# Side-chain substitutions in a nanobody against an archaeal UPF0248 protein

The target is UPF0248 protein DRZ77_00245 from Candidatus Woesearchaeota archaeon.

Target sequence: MRLVDLLNKIRWDEHENEEDYEVWIYDRIAKKEKKIAFKMIANIGKSFIELIDSTEIPLHRIRKIVKRGEVVWEKRR

Starting nanobody, numbered sequentially: QVQLVESGGGLVQAGGSLRLSCTASGRDIRLMIVAWFRQAPGKERDRVSAIILISGATWYHDSVKGRFTISRDNAKNTVYLQMNSLKPEDTAVYYCAARDLGSGDPGTGYQYWGQGTQVTVSS

The two are predicted to dock like this:
């Protein structure tokens, strides 16, 4: 499943609970991963996500999606 | 089609409180982001607070954090802005605005706007 399809499934699938999910990004300045609660996402675009505070995060910076502590999607290397 | 109507504005002394209401009609706003904006004369319109209605996530501009609280009443299709510890610099026309959740386009703005309600905070 492509990342954008998974993000939209989490938001719109009635069998999913957004509160189960975290989005992990690599912060190049801090040189570590940073987690973002899925509930903070305002818009899921084709190449980025937009947070409620208007921050835009390109999809390619997303390293993994975590559901209740378990990795369910991970960027391939 | 969504129509938004604000109410609850008025004149209040500094340190006082007001509660603004934004009532939507036309469709269920649960699939939307609702925000309060304000505009003082000669100033740009600024976003004060927002709520993603499906998730309950909230956001506040730093100038109002700790003083303003955004909330919702799903049964009444209404979003509130509780404004406490009001200051003269909070004087503005306050607008309720809404946008669809997950519109897909970058930089998509708010599509639906209320008429505005005046809030005046006197010294």
């Amino acid at each position: 499943m492509r990342l954008v399809d998974l993000l939209n499934k989490i938001r719109w699938d009635e069998h999913e609970n957004e509160e189960d999910y975290e989005v992990w990004i690599y912060d190049r300045i801090a040189k570590k991963e940073k987690k973002i609660a899925f509930k903070m996402i305002a818009n899921i675009g084709k190449s980025f996500i937009e947070l409620i505070d208007s921050t835009e995060i390109p999809l390619h910076r997303i390293r993994k999606i975590v559901k209740r502590g378990e990795v369910v999607w991970e960027k391939r290397r | 089609q969504v129509q938004l109507v604000e109410s609850g504005g008025g004149l209040v002394q500094a340190g006082g409180s007001l509660r603004l209401s934004c009532t939507a009609s036309g469709r269920d706003i649960r699939l939307m982001i609702v925000a309060w904006f304000r505009q003082a004369p000669g100033k740009e319109r600024d976003r004060v607070s927002a709520i993603i209605l499906i998730s309950g996530a909230t956001w506040y501009h730093d100038s109002v954090k700790g003083r303003f609280t955004i909330s919702r009443d799903n049964a009444k299709n209404t979003v509130y802005l509780q404004m406490n510890s009001l200051k003269p610099e909070d004087t503005a026309v306050y607008y309720c605005a809404a946008r669809d959740l997950g519109s897909g386009d970058p930089g998509t703005g708010y599509q639906y706007w209320g008429q505005g309600t005046q809030v005046t905070v006197s010294s």

All structures and binding effects described here are computed predictions; none has been measured.

## Step 1: Position 102

Substituting G to A at position 102, in the binder's CDR3, is predicted to weaken binding, so the starting design remains the current lead. G102 only brushes target A42, N43 and I44. With alanine the pose shifts, position 102 grazes target K39 instead, and binder S103 loses its backbone hydrogen bond to target N43. Even an added methyl group can reposition a modelled interface.

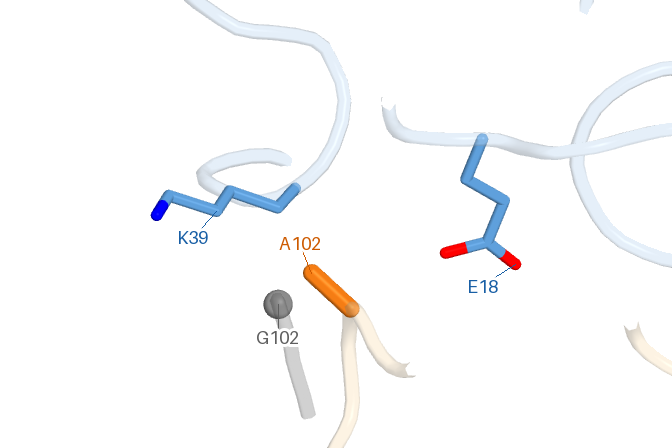
G to A at position 102 near target E18 and K39, with the old binder laid onto the new pose, the old side chain gray, the new one orange and target residues blue. Dashes in these pictures mark polar contacts in a single prediction; a bond that most other predictions lack is treated as absent in the text.

## Step 2: Position 99

With R to P at position 99, in CDR3, predicted affinity falls sharply, and the substitution is dropped. R99 forms a salt bridge with target E50, whereas uncharged proline makes no lasting contact. Packing also rearranges: despite some new contacts, binder I33 and L101 leave target A42, and binder A50 leaves target I52. Both the lost charge and proline's constrained backbone may contribute.

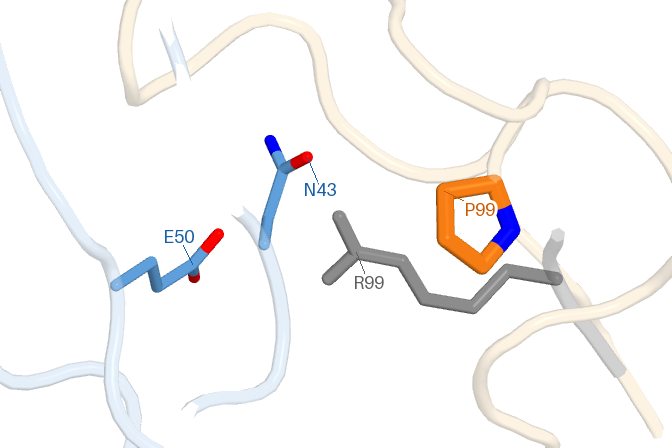
R to P at position 99, with target N43 and E50.

## Step 3: Positions 55 and 99

S to Y at position 55, in CDR2, together with R to N at position 99, is far inferior by the score, and neither is kept. In the current lead, S55 rests against target K39 and hydrogen bonds to its backbone. Tyrosine is much bulkier, and asparagine cannot replace the charge facing target E50. The variant cannot be placed reliably, so its contacts are unknown.

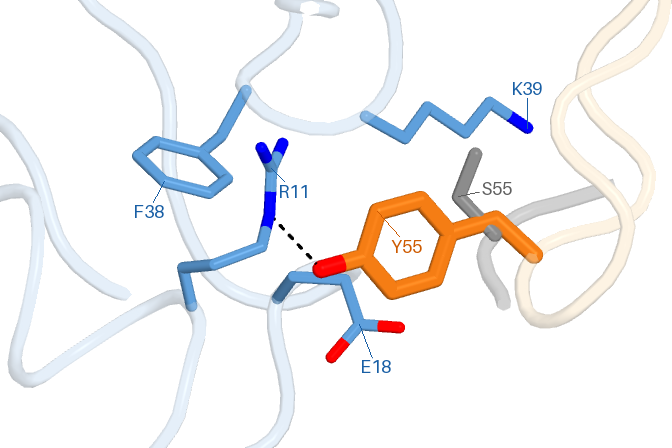
S to Y at position 55, with target R11, E18, F38 and K39.

## Step 4: Position 55

On its own, S to T at position 55 is predicted to be very harmful, so serine stays. Threonine preserves both the packing against target K39 and the hydrogen bond to its backbone, so the contacts do not explain the loss. Its extra methyl group may be hard to accommodate. A chemically conservative substitution is not necessarily a safe one.

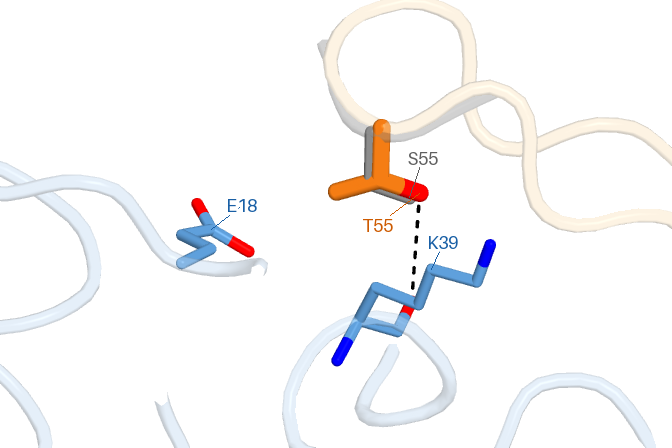
S to T at position 55, with target E18 and K39.

## Step 5: Positions 55 and 102

Predicted affinity is much lower after S to K at position 55 and G to T at position 102, and the current lead stands. Lysine removes the hydroxyl suited to the backbone of target K39, while threonine adds branching near target A42, N43 and I44. No dependable pose emerges, and the two effects cannot be separated.

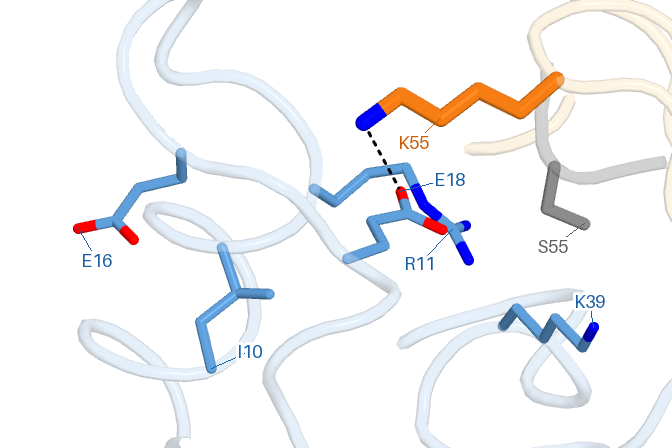
S to K at position 55, with target I10, R11, E16, E18 and K39.

## Step 6: Position 106

P to F at position 106, in CDR3, is predicted to be harmful and is set aside. Proline packs against target F48, but phenylalanine only skims it. Two aromatic rings need a suitable geometry to pack well, and this loop apparently does not supply it.

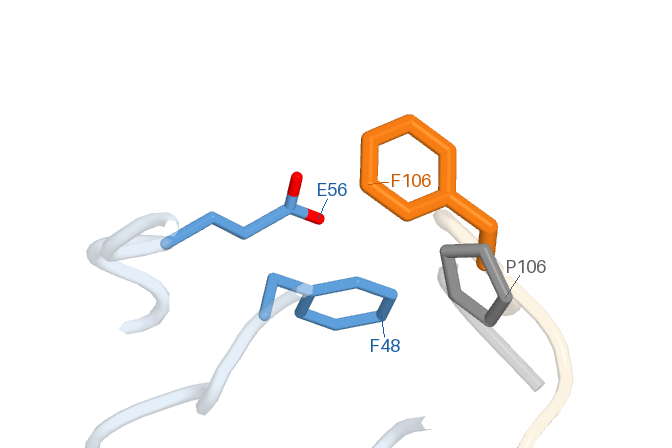
P to F at position 106, with target F48 and E56.

## Step 7: Position 102

G to K at position 102 is predicted to strengthen binding, and the variant becomes the current lead. Where glycine hardly met the target, lysine lies against target W12, plausibly using its long hydrocarbon stem to cover the indole ring.

Binder R99 and the L101 backbone gain hydrogen bonds to target N43, and binder P106 gains packing on target G45. Meanwhile, binder G104 loses its backbone bond to target N43, and binder I33 loosens from target A42. The benefit may reflect this wider adjustment too.

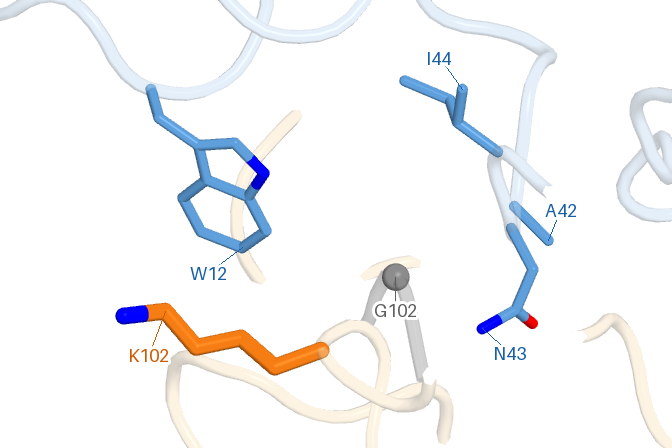
G to K at position 102, with target W12, A42, N43 and I44.

## Step 8: Positions 55 and 106

Combining S to Q at position 55 with P to L at position 106 lowers predicted affinity greatly, and both are discarded. Glutamine is polar but may be too long to copy serine's bond to target K39. Leucine replaces a rigid ring now seated on target G45, F48 and E50. The resulting pose is too uncertain to interpret.

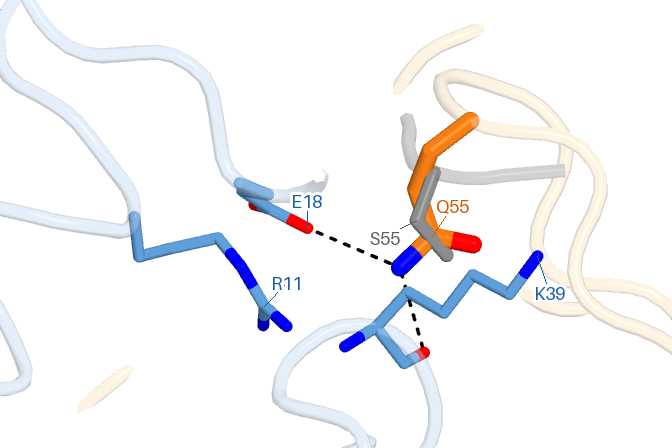
S to Q at position 55, with target R11, E18 and K39.

## Step 9: Positions 33 and 102

I to L at position 33, in CDR1, plus K to G at position 102 is far inferior to the current lead by the score, so I33 and K102 stay. The binder adopts a different pose. Position 33 moves from the edge of target A42 and I52 onto target W12, while position 102 trades W12 for a backbone hydrogen bond to target E18. Undoing step 7 probably accounts for some of the loss.

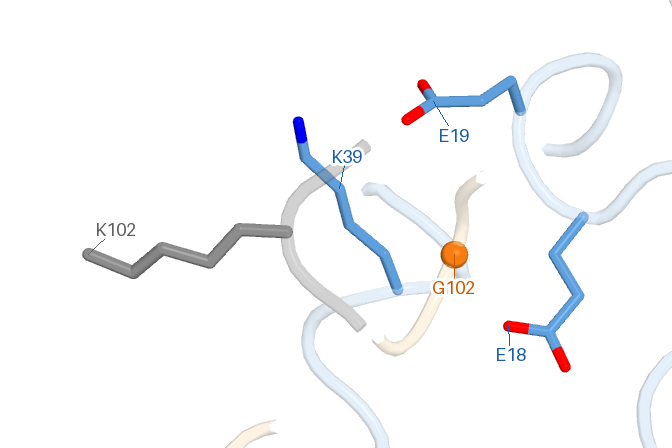
K to G at position 102, with the old binder laid onto the new pose near target E18, E19 and K39.

## Step 10: Positions 52 and 105

The pairing of I to V at position 52, in CDR2, and D to Y at position 105, in CDR3, is predicted to weaken binding greatly and is not retained. Binder I52 covers target A42 and the target's own I52, a hydrophobic patch that shorter valine might fill less well. D105 has no stable contact in the current lead. Without a trustworthy pose or separate variants, the cause remains open.

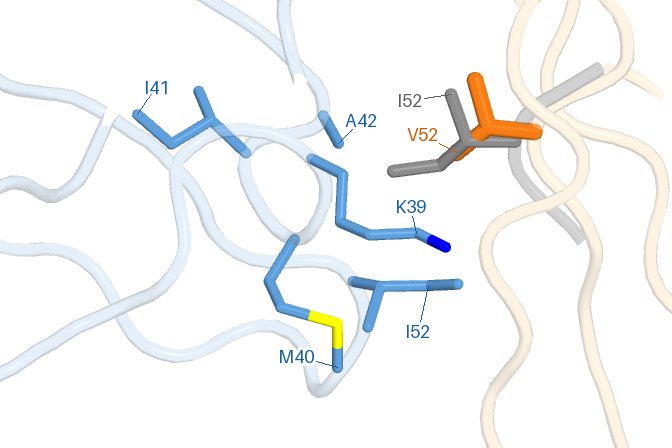
I to V at position 52, with the variant laid onto the earlier pose beside target K39, M40, I41, A42 and I52.

## Step 11: Position 52

Predicted affinity falls with I to L at position 52, so isoleucine remains. Leucine still packs against target A42 but no longer against target I52, and binder R99 and L101 lose their hydrogen bonds to target N43. Since the two side chains are isomers, shape seems to matter here as well as hydrophobicity.

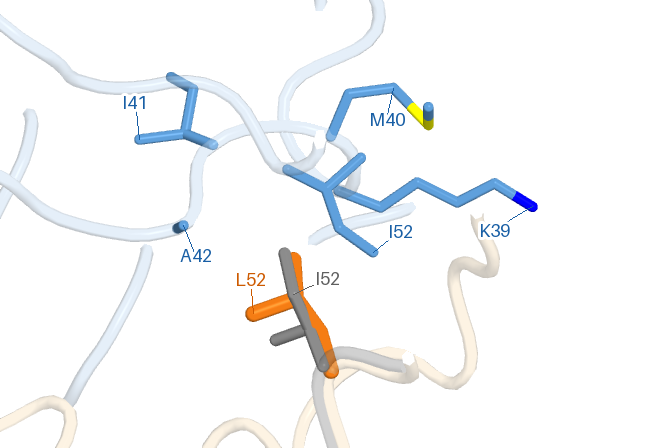
I to L at position 52, with target K39, M40, I41, A42 and I52.

## Step 12: Position 99

Tried alone, R to N at position 99 is predicted to be very harmful, and the current lead is unchanged. Arginine reaches target E50 with a salt bridge and target N43 with a hydrogen bond. With short, neutral asparagine, the binder has no convincing placement. Together with step 2, this suggests that a long, positive side chain anchors this region.

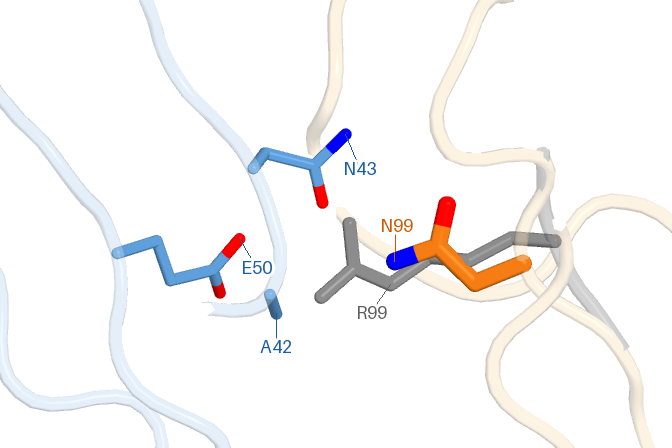
R to N at position 99, with the variant laid onto the earlier pose beside target A42, N43 and E50.

## Step 13: Positions 100 and 106

D to L at position 100 with P to H at position 106, both in CDR3, is inferior by the score and goes no further. Position 100 loses its backbone hydrogen bond to target N43. Histidine only grazes target N43 and F48, giving up proline's packing.

Binder S103 and G104 gain hydrogen bonds to target N8 and I44, respectively. These apparently do not offset the losses, which include binder K102 on target W12 and the bonds from binder R99 and L101 to target N43.

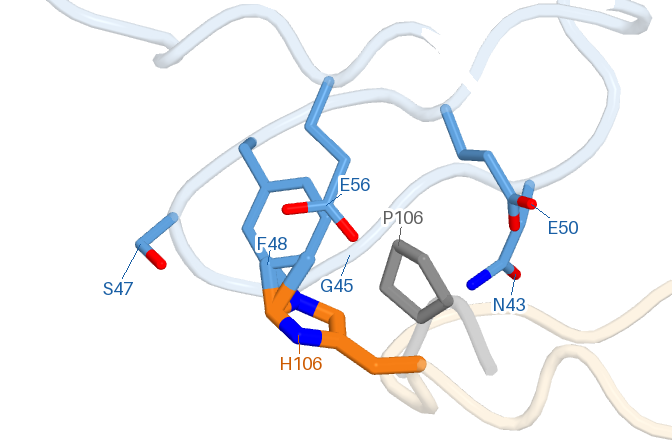
P to H at position 106, with target N43, G45, S47, F48, E50 and E56.

## Step 14: Positions 58 and 107

T to Q at position 58, in CDR2, and G to P at position 107, in CDR3, are together predicted to be harmless but offer no clear gain, so neither is adopted. Either residue at 58 only brushes target M40 and I52, and proline gives up glycine's faint contact with target E50. CDR3 exchanges much the same contacts as in step 13, so that exchange alone probably does not explain the earlier loss.

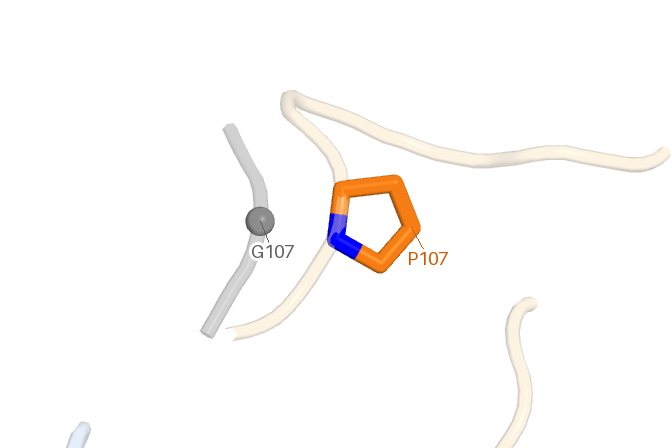
G to P at position 107, with no target residue close enough to draw.

## Step 15: Positions 54 and 58

After I to M at position 54 and T to V at position 58, both in CDR2, predicted affinity is about the same, and the current lead is kept. Methionine packs against target R11 and W12 as isoleucine does, suggesting that either nonpolar chain can serve. Position 58 again stays at the margin of target M40 and I52.

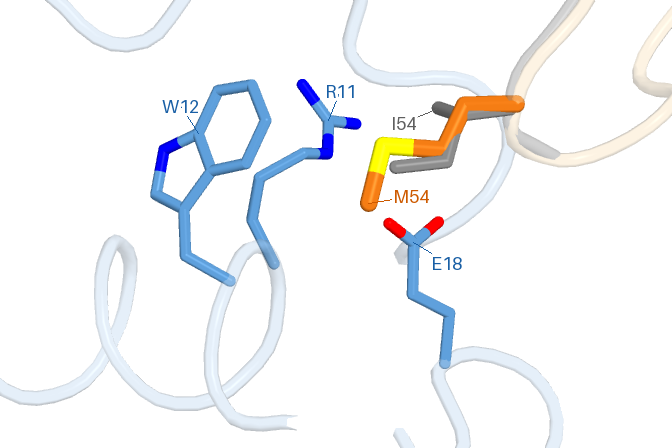
I to M at position 54, with target R11, W12 and E18.

## Step 16: Positions 31 and 108

With L to N at position 31, in CDR1, and T to G at position 108, in CDR3, predicted affinity rises, and both enter the current lead. Asparagine maintains leucine's packing on target W12. Glycine lightly touches target E50, where threonine had no persistent contact.

Binder R99 and L101 lose their hydrogen bonds to target N43, and binder P106 comes off target E50, so the contacts do not account for the gain. Glycine might relax the loop, but neither substitution is tested alone.

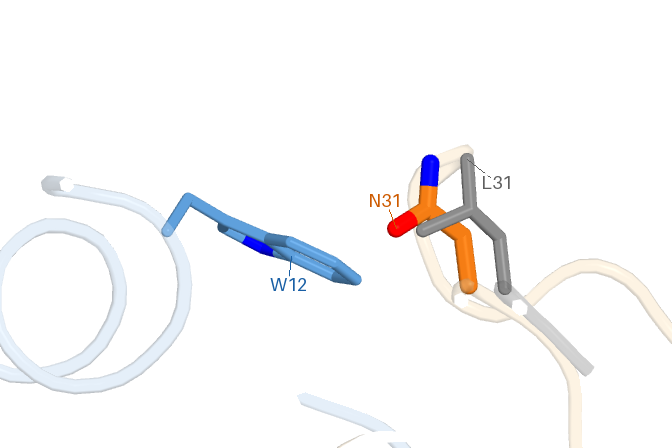
L to N at position 31, with target W12.

## Step 17: Positions 54 and 107

I to W at position 54 plus G to S at position 107 is predicted to weaken binding, and the pair is left behind. Tryptophan keeps target R11 and hydrogen bonds to target E18, but no longer packs on target W12. Serine loses glycine's light contacts with target F48, E50 and E56. Binder N31, L101 and P106 also lose packing, which may outweigh the new bond and the return of binder I33 to target A42.

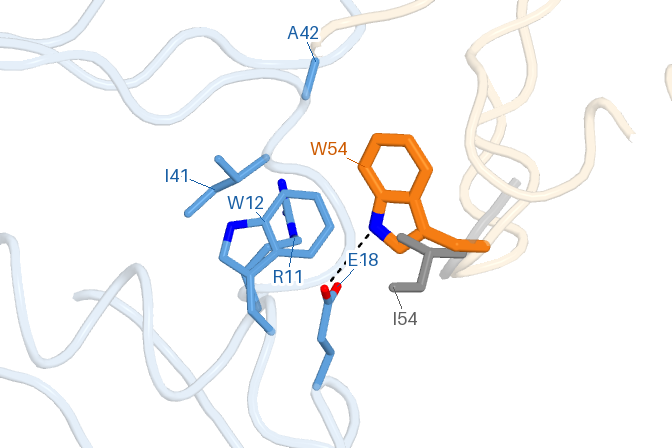
I to W at position 54, with target R11, W12, E18, I41 and A42.

## Step 18: Positions 32 and 106

Together, M to F at position 32, in CDR1, and P to Y at position 106 are predicted to be helpful, and both join the current lead. Neither residue at 32 contacts the target consistently, and tyrosine exchanges proline's packing on target F48 for glancing contact with target N43 and E50. These contacts leave the improvement unexplained. An effect on the binder's own loop structure is possible, from either substitution.

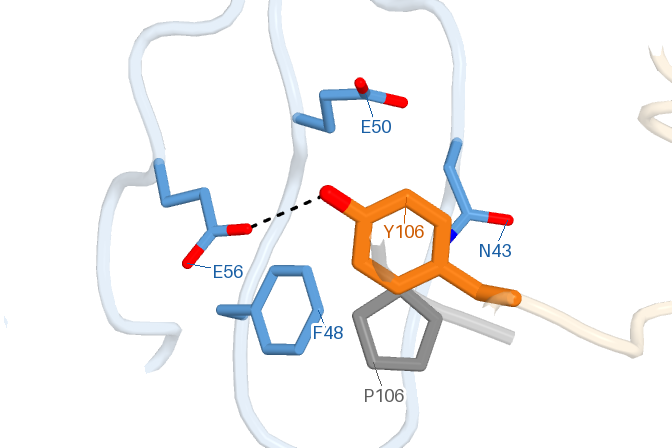
P to Y at position 106, with target N43, F48, E50 and E56.

## Step 19: Positions 50 and 55

A to V at position 50 with S to F at position 55, both in CDR2, gives much lower predicted affinity, and the current lead stands. Binder A50 sits against target I52, and binder S55 against target K39. Enlarging both may crowd the interface, and phenylalanine lacks serine's hydroxyl, but the modelled pose is too doubtful to confirm either cause.

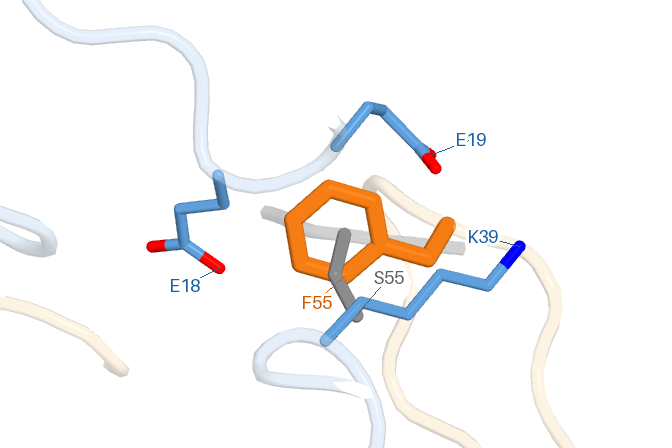
S to F at position 55, with target E18, E19 and K39.

## The resulting design

The best design overall comes from step 18 and is far superior to the start by the score, with a confidently predicted interface. It carries L to N at position 31, M to F at position 32, G to K at position 102, P to Y at position 106 and T to G at position 108.

Final sequence: QVQLVESGGGLVQAGGSLRLSCTASGRDIRNFIVAWFRQAPGKERDRVSAIILISGATWYHDSVKGRFTISRDNAKNTVYLQMNSLKPEDTAVYYCAARDLKSGDYGGGYQYWGQGTQVTVSS

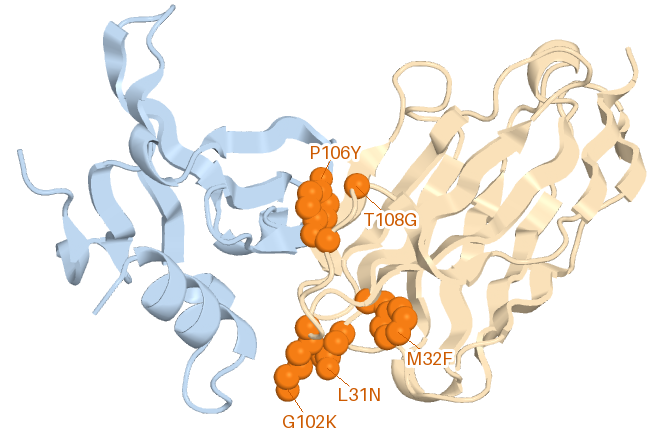
The whole final complex, with the target pale blue, the binder pale orange and the side chains that differ from the start as orange spheres.

## What this target wants from a binder

The predictions favor a long, positive side chain at binder position 99, where arginine pairs with target E50, and a small hydroxyl at position 55, where serine bonds to the backbone of target K39. Every variant that replaces either fares far worse.

Around target W12, they favor packing from binder N31, I54, L101 and K102. Lysine at 102 is the only substitution predicted to help in isolation, while alanine there does not. Methionine appears tolerable at 54.

Across target K39, M40, A42 and I52, the modelled interface uses nonpolar binder residues A50, I52, A57 and W59, with isoleucine preferred to leucine at 52. Framework R47 adds hydrogen bonds to target S54 and the target I52 backbone. Binder R47, A57, W59 and L101 are never varied, so their importance is inferred from contacts alone.

The predictions support N31 with G108, and F32 with Y106, only as pairs. They argue against enlarging binder position 55, removing the charge at 99, or placing phenylalanine alone at 106.